The starting design is a 90-residue minibinder that lays a sheet of five strands against accessory gland protein Acp29AB-like, from the suzukii subgroup. The target sequence used here may be just one domain of that protein.

Target: MEMEAQLRSLRNIVETQIEQKKNSDKINKEVFQKKGTRHFYIEKENKLSWYSAADKCRQLGGHLATIRNEREIDRVFSGVQPGSYWVDIYSLGGDEGPYVSSLSGKEVKYLKWGIDLTKYNSNHCVNVRVYGREMYTANCTEKLFFVCQAK

Starting design: MKKLIADLDRKKDGTVQMYIYSPEDNEVVAREGVKLKKDESDEEIVKAVLKHEDKLSKYLGIKDPKDLEVLEIKKKGNKSAVLIGFKGDQ

Modelled complex:
């Protein structure tokens, strides 16, 4: 009798976790759109810090987007409203880098810096400014739009 | 004090696309396609930016639009970036 109740409780826990995963997968498929060979979600209404944007991307079943090359930056941001969008690039050591992805843990291979006229010492996170489609640093607490990628 | 940035990008057809935005607020304040001479002199750029001075000064809370000033211009290839703010601001 006690054993049967424990097994039933464990079964209910497992079934709940399976249902939560199904709902997460469903939401992921509805919001991510194919752009080239990969899938992205572009948040163009809600502005979040880099940290909160990364968390929101994970809640959607993805991750802040890595940008692999110039063709991909053009595909992802084509037709997107002007503004600044967080991506998965941040500096480990200030303005000089190295610049790394939290997804891979490795230094990124592709950077396309724009003309940066802002001179803030704590600009450690990287965003894409859409109408130039170039990268800029900003304080990680600044609230910007953002881009997620699917798994 | 808040500053604005104008990004100018010369397209293949010779037109220059200008976006003026607040990096702090992540807001586009003005956008315009402009025709500039090929050399894109600083004078031409300043004139194009300050065409919007009433809107920009209002956005920044600057009472007299004449106190709005181009503080810095940097150029790279077909692109220019312009720092805009209160007169004499560092």

At one side of the binder's sheet, D7, Y19 and Y21 gather around target Y131, with Y21 also hydrogen bonding to target R129. Nearby, Y19 and V28 rest on target P82, and the binder's D25, N26 and E27 engage target K47. At the other side, strands 4 and 5 cover a greasy target loop carrying I115 and L117, and the binder's K79 forms a salt bridge with target E134.

Every structure here is computed, and every verdict on binding is drawn from those models, not from measurement. Each round edits the incumbent, the best design so far, and is judged against it. Residues belong to the binder unless identified as the target's.

## Round 1: positions 26 and 81

Q: What happens with N26Q/A81L?

A: The pair is predicted to weaken binding severely. In the incumbent, N26 on strand 3 hydrogen bonds with target K47 and S84, while A81 on strand 5 sits against target I115 and L117. Both replacements are larger and might crowd these sites, but the model cannot place the edited binder reliably, so neither can be singled out.

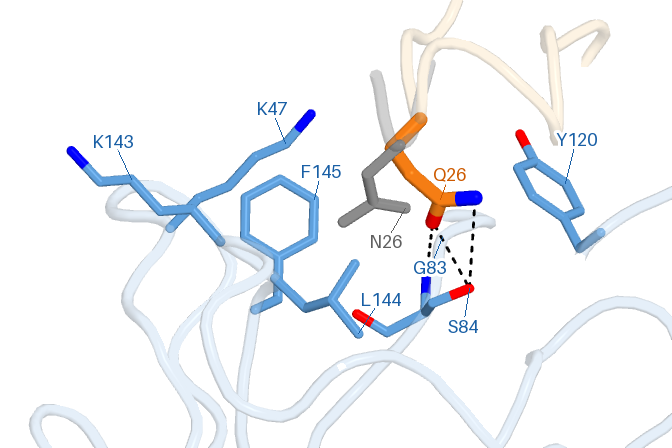
N26Q near target K47, S84 and L144, with the old side chain in gray, the new one in orange and target residues in blue. Throughout, dashed lines are the polar contacts of just the one model drawn; the text goes by what most predictions agree on, which may be fewer bonds.

## Round 2: positions 24 and 72

Q: How does the double charge reversal E24R/E72K fare?

A: It is predicted to be tolerated. Loop residue E24 only grazes target E142, and arginine finds no lasting partner. On strand 4, K72 leans on target L117 as glutamate did, probably through the hydrocarbon stem they share. Y21 loses its packing on target Y131 at no evident cost. The starting design stays the incumbent.

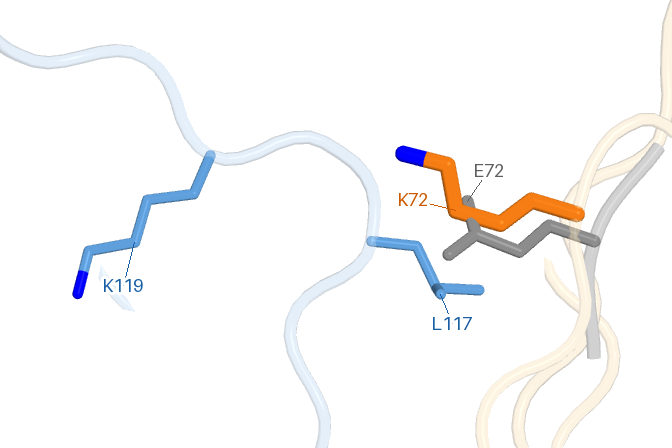
E72K beside target L117 and K119.

## Round 3: positions 57 and 72

Q: What does S57K/E72F do?

A: This variant is predicted to bind more weakly. S57, on helix 1, has no steady contact with the target, whereas E72 touches target L117. With no trustworthy placement for the new design, this round cannot separate the lysine's effect from the ring's.

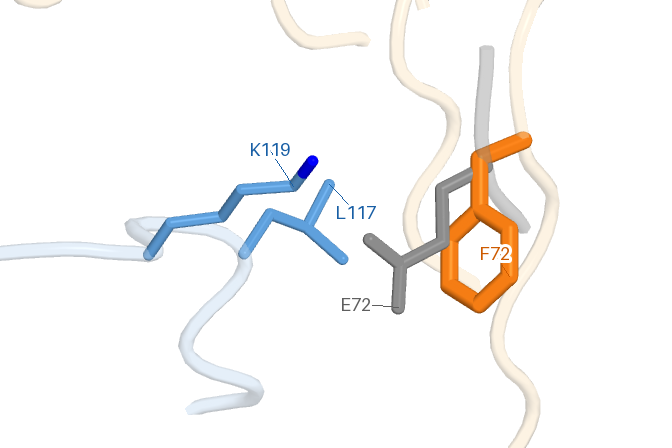
E72F with target L117 and K119.

## Round 4: positions 25 and 76

Q: How does the complex respond to D25N/K76F?

A: The edits are predicted to destabilize it greatly. Loop residue D25 hydrogen bonds to target K47 through the backbone, and K76 on strand 4 lies against target I115. Two charges disappear and a rigid ring arrives, but the resulting arrangement is too uncertain to show which matters.

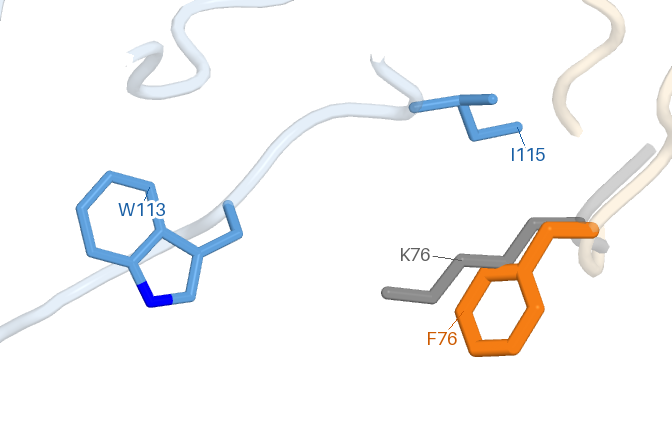
K76F near target W113 and I115.

## Round 5: position 9

Q: What comes of D9E, one extra methylene on strand 1?

A: Predicted binding is essentially unchanged. D9 makes no consistent target contact, and the longer acid just brushes target Y131, apparently too lightly to count. Elsewhere, K79 comes close to the like charge of target K112. The edit is not kept.

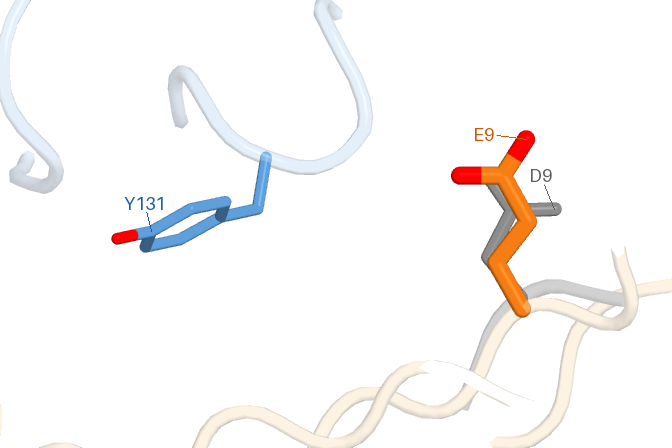
D9E next to target Y131.

## Round 6: position 21

Q: What is the effect of Y21Q on strand 2?

A: The edit is predicted to be harmless. Tyrosine packs on target R129 and Y131 and hydrogen bonds to the arginine, while glutamine merely skims target R129. The contacts do not explain why losing so much costs so little. The incumbent keeps its tyrosine.

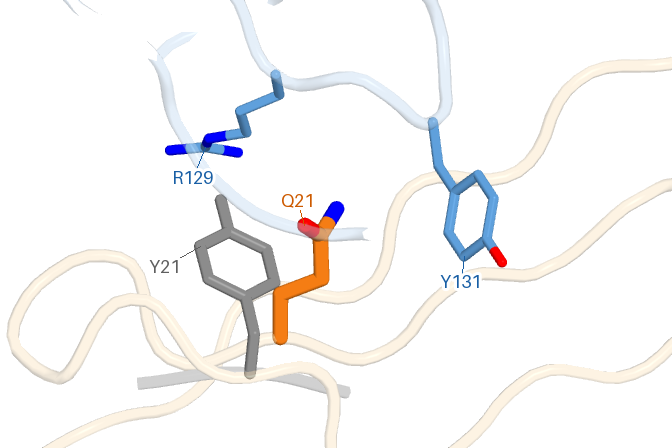
Y21Q facing target R129 and Y131.

## Round 7: position 72

Q: What does E72F do alone?

A: It is predicted to be harmful, so S57K is not needed to account for round 3. Phenylalanine packs on target L117 just as glutamate does, leaving no obvious cause in the contacts. Since lysine is accepted here, the site may suit a flexible chain with a water-friendly tip better than a ring.

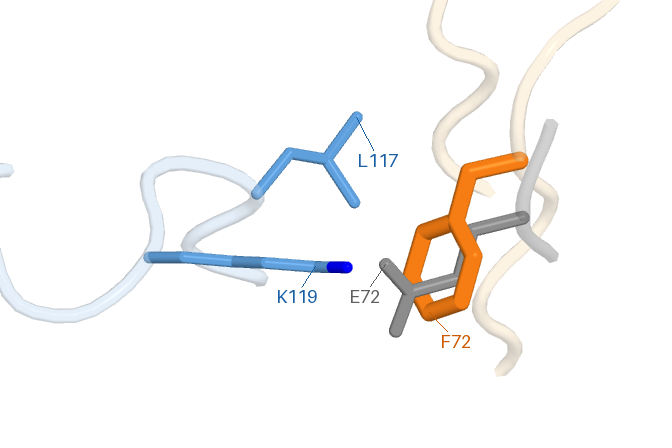
E72F alongside target L117 and K119.

## Round 8: position 5

Q: What follows from trimming strand 1 with I5V?

A: The design is predicted to bind about as tightly as before. I5 only brushes target L117, T118 and R129, and valine keeps the light touch on the last two. So marginal a contact probably has little to lose. The incumbent stands.

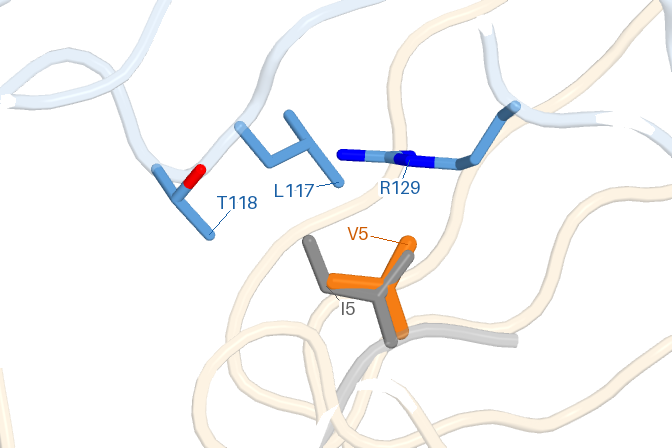
I5V among target L117, T118 and R129.

## Round 9: positions 81 and 83

Q: How does strand 5 take A81E/L83M?

A: The combination is predicted to be very damaging, and no reliable docking emerges. In the incumbent, A81 meets target I115 and L117, and L83 also rests on that leucine. Pushing an acid against hydrophobic side chains is a plausible cause, although the methionine could share the blame. Both tests that enlarge A81 fare badly, but each includes a second edit.

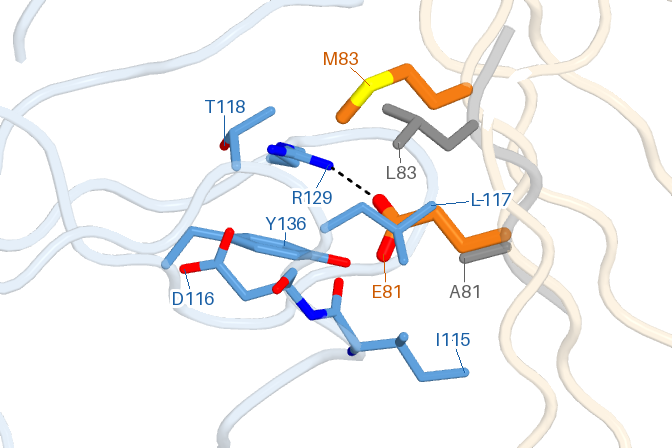
A81E/L83M by the target loop containing I115 and L117.

## Round 10: positions 9 and 26

Q: What happens with D9F/N26H?

A: The pair is predicted to strengthen binding, and this design becomes the incumbent. Where D9 had no steady partner, F9 packs on target Y131 and G132. H26 gives up asparagine's contacts with target K47 and S84, keeps target L144 and gains a hydrogen bond to target E142. Meanwhile, Y21 shifts its hydrogen bond from target R129 to target S84.

Phenylalanine can cover nonpolar surface that the two acids tried at position 9 hardly reach, and histidine offers both a flat face and polar nitrogens. Either or both could supply the gain.

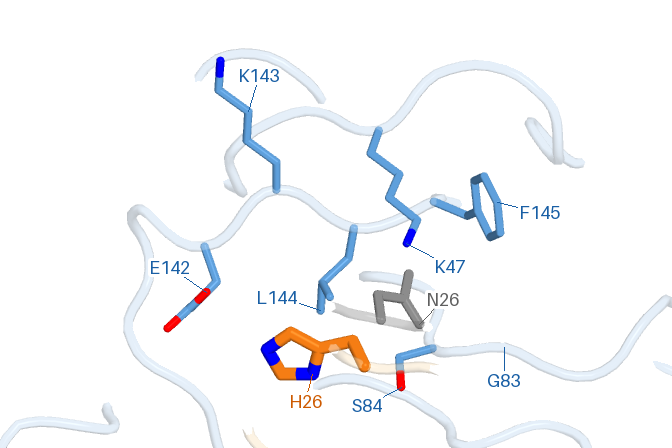
N26H among target K47, S84, E142 and L144.

## Round 11: position 19

Q: What does Y19L do on strand 2?

A: Binding is predicted to weaken sharply. Leucine still touches target Y131 and adds target P82, but D7 loses both its hydrogen bond and its packing with target Y131, and Y21 lets go of target S84. New contacts, including a salt bridge from E27 to target K47, do not compensate. The tyrosine may be organizing its neighbors in a way leucine cannot.

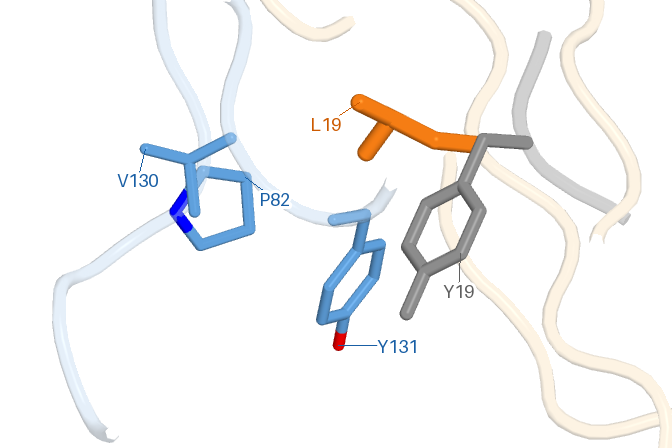
Y19L near target P82 and Y131.

## Round 12: positions 5 and 26

Q: How does I5H/H26R compare with the incumbent?

A: It is predicted to bind far more weakly. H5 packs on target L117, as I5 does in this incumbent, though E72 loses that contact. R26 stays on target L144 but drops the hydrogen bond to target E142 and brings its positive charge near target R129. Repulsion is a reasonable suspect, but I5H may also contribute.

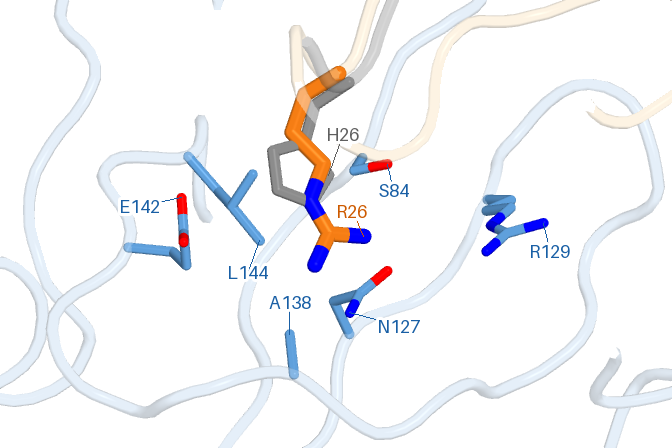
H26R with target S84, R129, E142 and L144.

## Round 13: position 25

Q: What about D25N by itself?

A: This edit is predicted to destabilize the complex. Aspartate and asparagine both make only glancing contact with target K47, so the visible changes lie elsewhere. D7 loses a salt bridge to target R129 and its hydrogen bond to target Y131, while Y21 trades target S84 for R129 and H26 picks up target S84. The acid may help shape the loop or offer a loose attraction to the target's lysine.

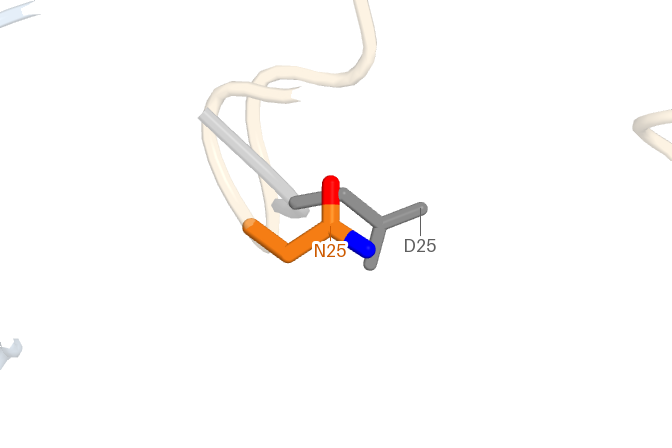
D25N, with no target residue close enough to be drawn.

## Round 14: position 21

Q: What results from Y21F, which removes just a hydroxyl?

A: The design is predicted to bind more tightly and takes over as the incumbent. The ring still packs on target R129 and Y131. Its hydrogen bond to target S84 is gone, and H26 now bonds to and packs on that serine. D7 loses its salt bridge to target R129.

Perhaps the hydroxyl was competing with histidine for the serine. That could also fit round 6, where glutamine sheds ring and hydroxyl together with no net change, though that design lacks H26.

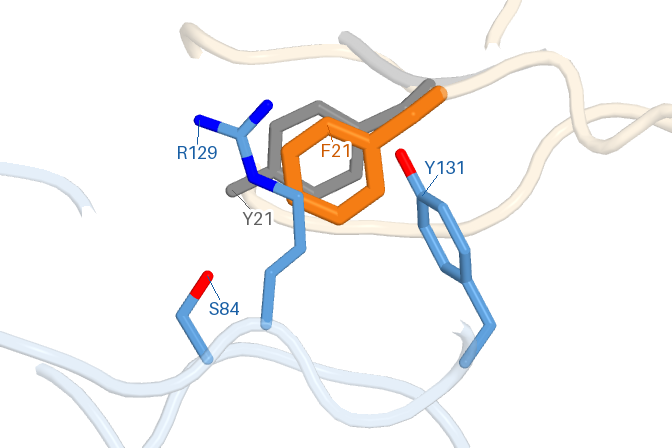
Y21F beside target S84, R129 and Y131.

## Round 15: positions 5 and 74

Q: What do the conservative edits I5V/K74R bring?

A: Together they are predicted to be tolerated, with no gain to carry forward. Valine withdraws from target L117 and lightly touches target T118 and R129. On strand 4, R74 lies across target I115 and L117 as lysine does, suggesting that either long stem serves.

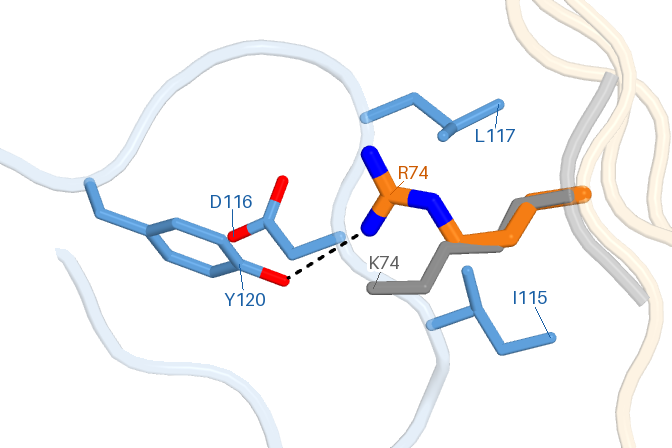
K74R over target I115 and L117.

## Round 16: position 72

Q: How does E72K fare on its own?

A: It is predicted to be harmless, echoing round 2. Lysine preserves the packing on target L117, while loop residue P23 loses contact with target T118. The sign of the charge seems to matter little, and the incumbent retains E72.

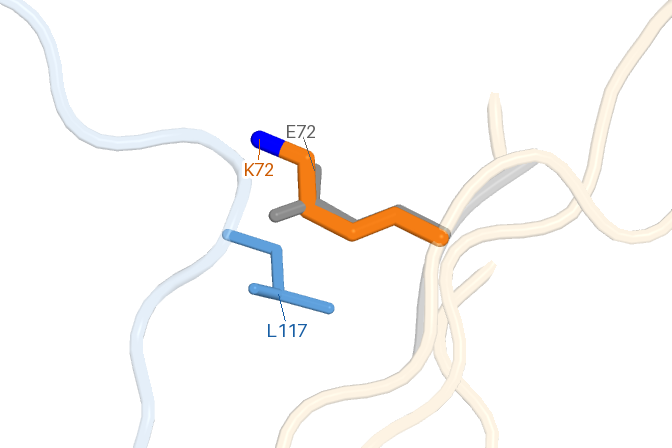
E72K against target L117.

## Round 17: positions 72 and 76

Q: What if strand 4 exchanges charges through E72K/K76E?

A: The swap is predicted to leave binding about the same, and is not adopted. K72 still rests on target L117, and E76 takes over lysine's contact with target I115. Since E72K alone is neutral, position 76 also appears to accept either charge.

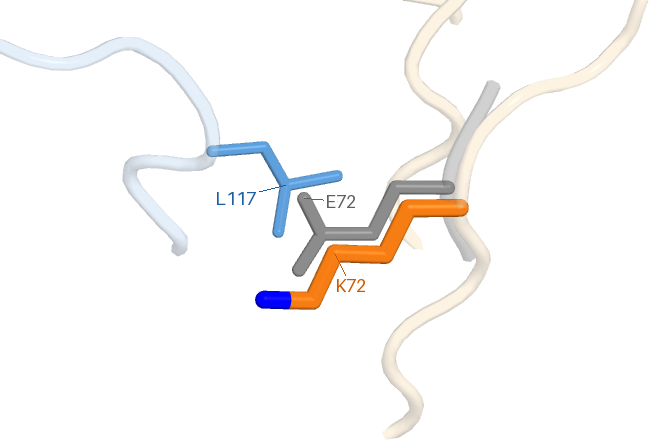
E72K, from the paired edit, next to target L117.

## Round 18: position 26

Q: What does removing a side chain with H26G do?

A: It is predicted to be highly damaging. Histidine hydrogen bonds to target S84 and E142 and packs on target S84 and L144, whereas glycine only skims target K47, S84 and L144. V28 also slips off target Y131. D25 and E27 re-engage target K47 and Y19 regains target P82, without rescuing the design. The histidine looks like an anchor, although glycine may also loosen the strand.

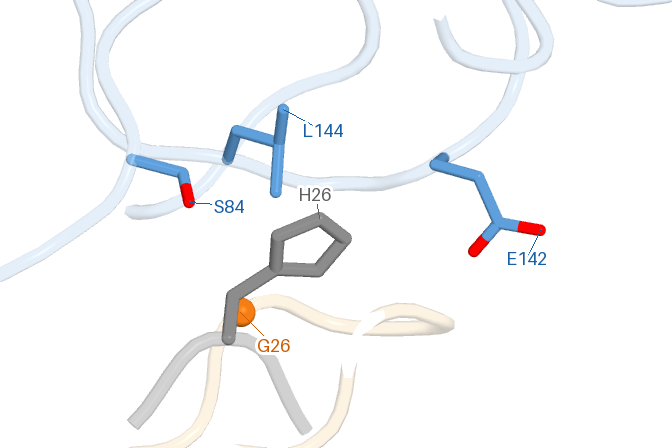
H26G near target S84, E142 and L144.

## What this target wants

The best design carries D9F/Y21F/N26H, from rounds 10 and 14. It is predicted to bind far more tightly than the starting design, with a confidently modelled interface.

Final design: MKKLIADLFRKKDGTVQMYIFSPEDHEVVAREGVKLKKDESDEEIVKAVLKHEDKLSKYLGIKDPKDLEVLEIKKKGNKSAVLIGFKGDQ

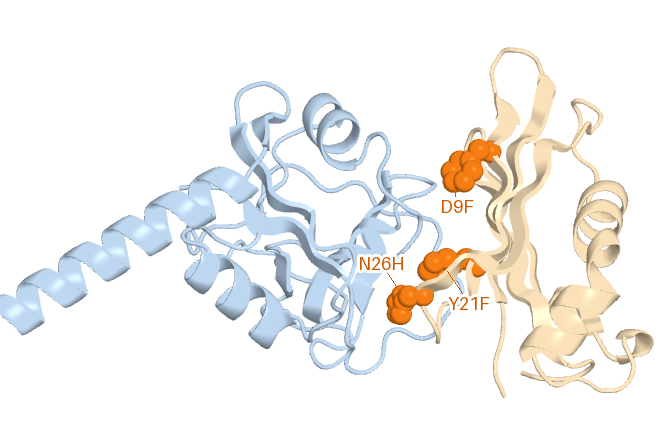
The whole final complex, with the target in pale blue, the binder in pale orange and the side chains that differ from the start as orange spheres.

The predictions favor an aromatic cluster around target Y131, made of F9, Y19 and F21, with D7 supplying a hydrogen bond and V28 spanning target P82 and Y131. Position 19 prefers tyrosine to leucine, and position 21 does better without its hydroxyl. At position 26 they favor histidine, which links target S84 and E142 while resting on target L144, though its gain over asparagine is never separated from that of F9. Position 25 prefers aspartate to asparagine despite its scant contact.

Over target I115 and L117, the favored design keeps small A81 and hydrophobic L83, bordered by long, flexible, charged side chains and the salt bridge from K79 to target E134. Either charge appears acceptable at 72 and 76, lysine or arginine at 74, and isoleucine or valine at 5.

The predictions argue directly against phenylalanine at 72, leucine at 19, asparagine at 25 and glycine at 26. On the less certain evidence of paired edits, they also discourage larger or charged residues at 81, a ring at 76, and glutamine or arginine at 26.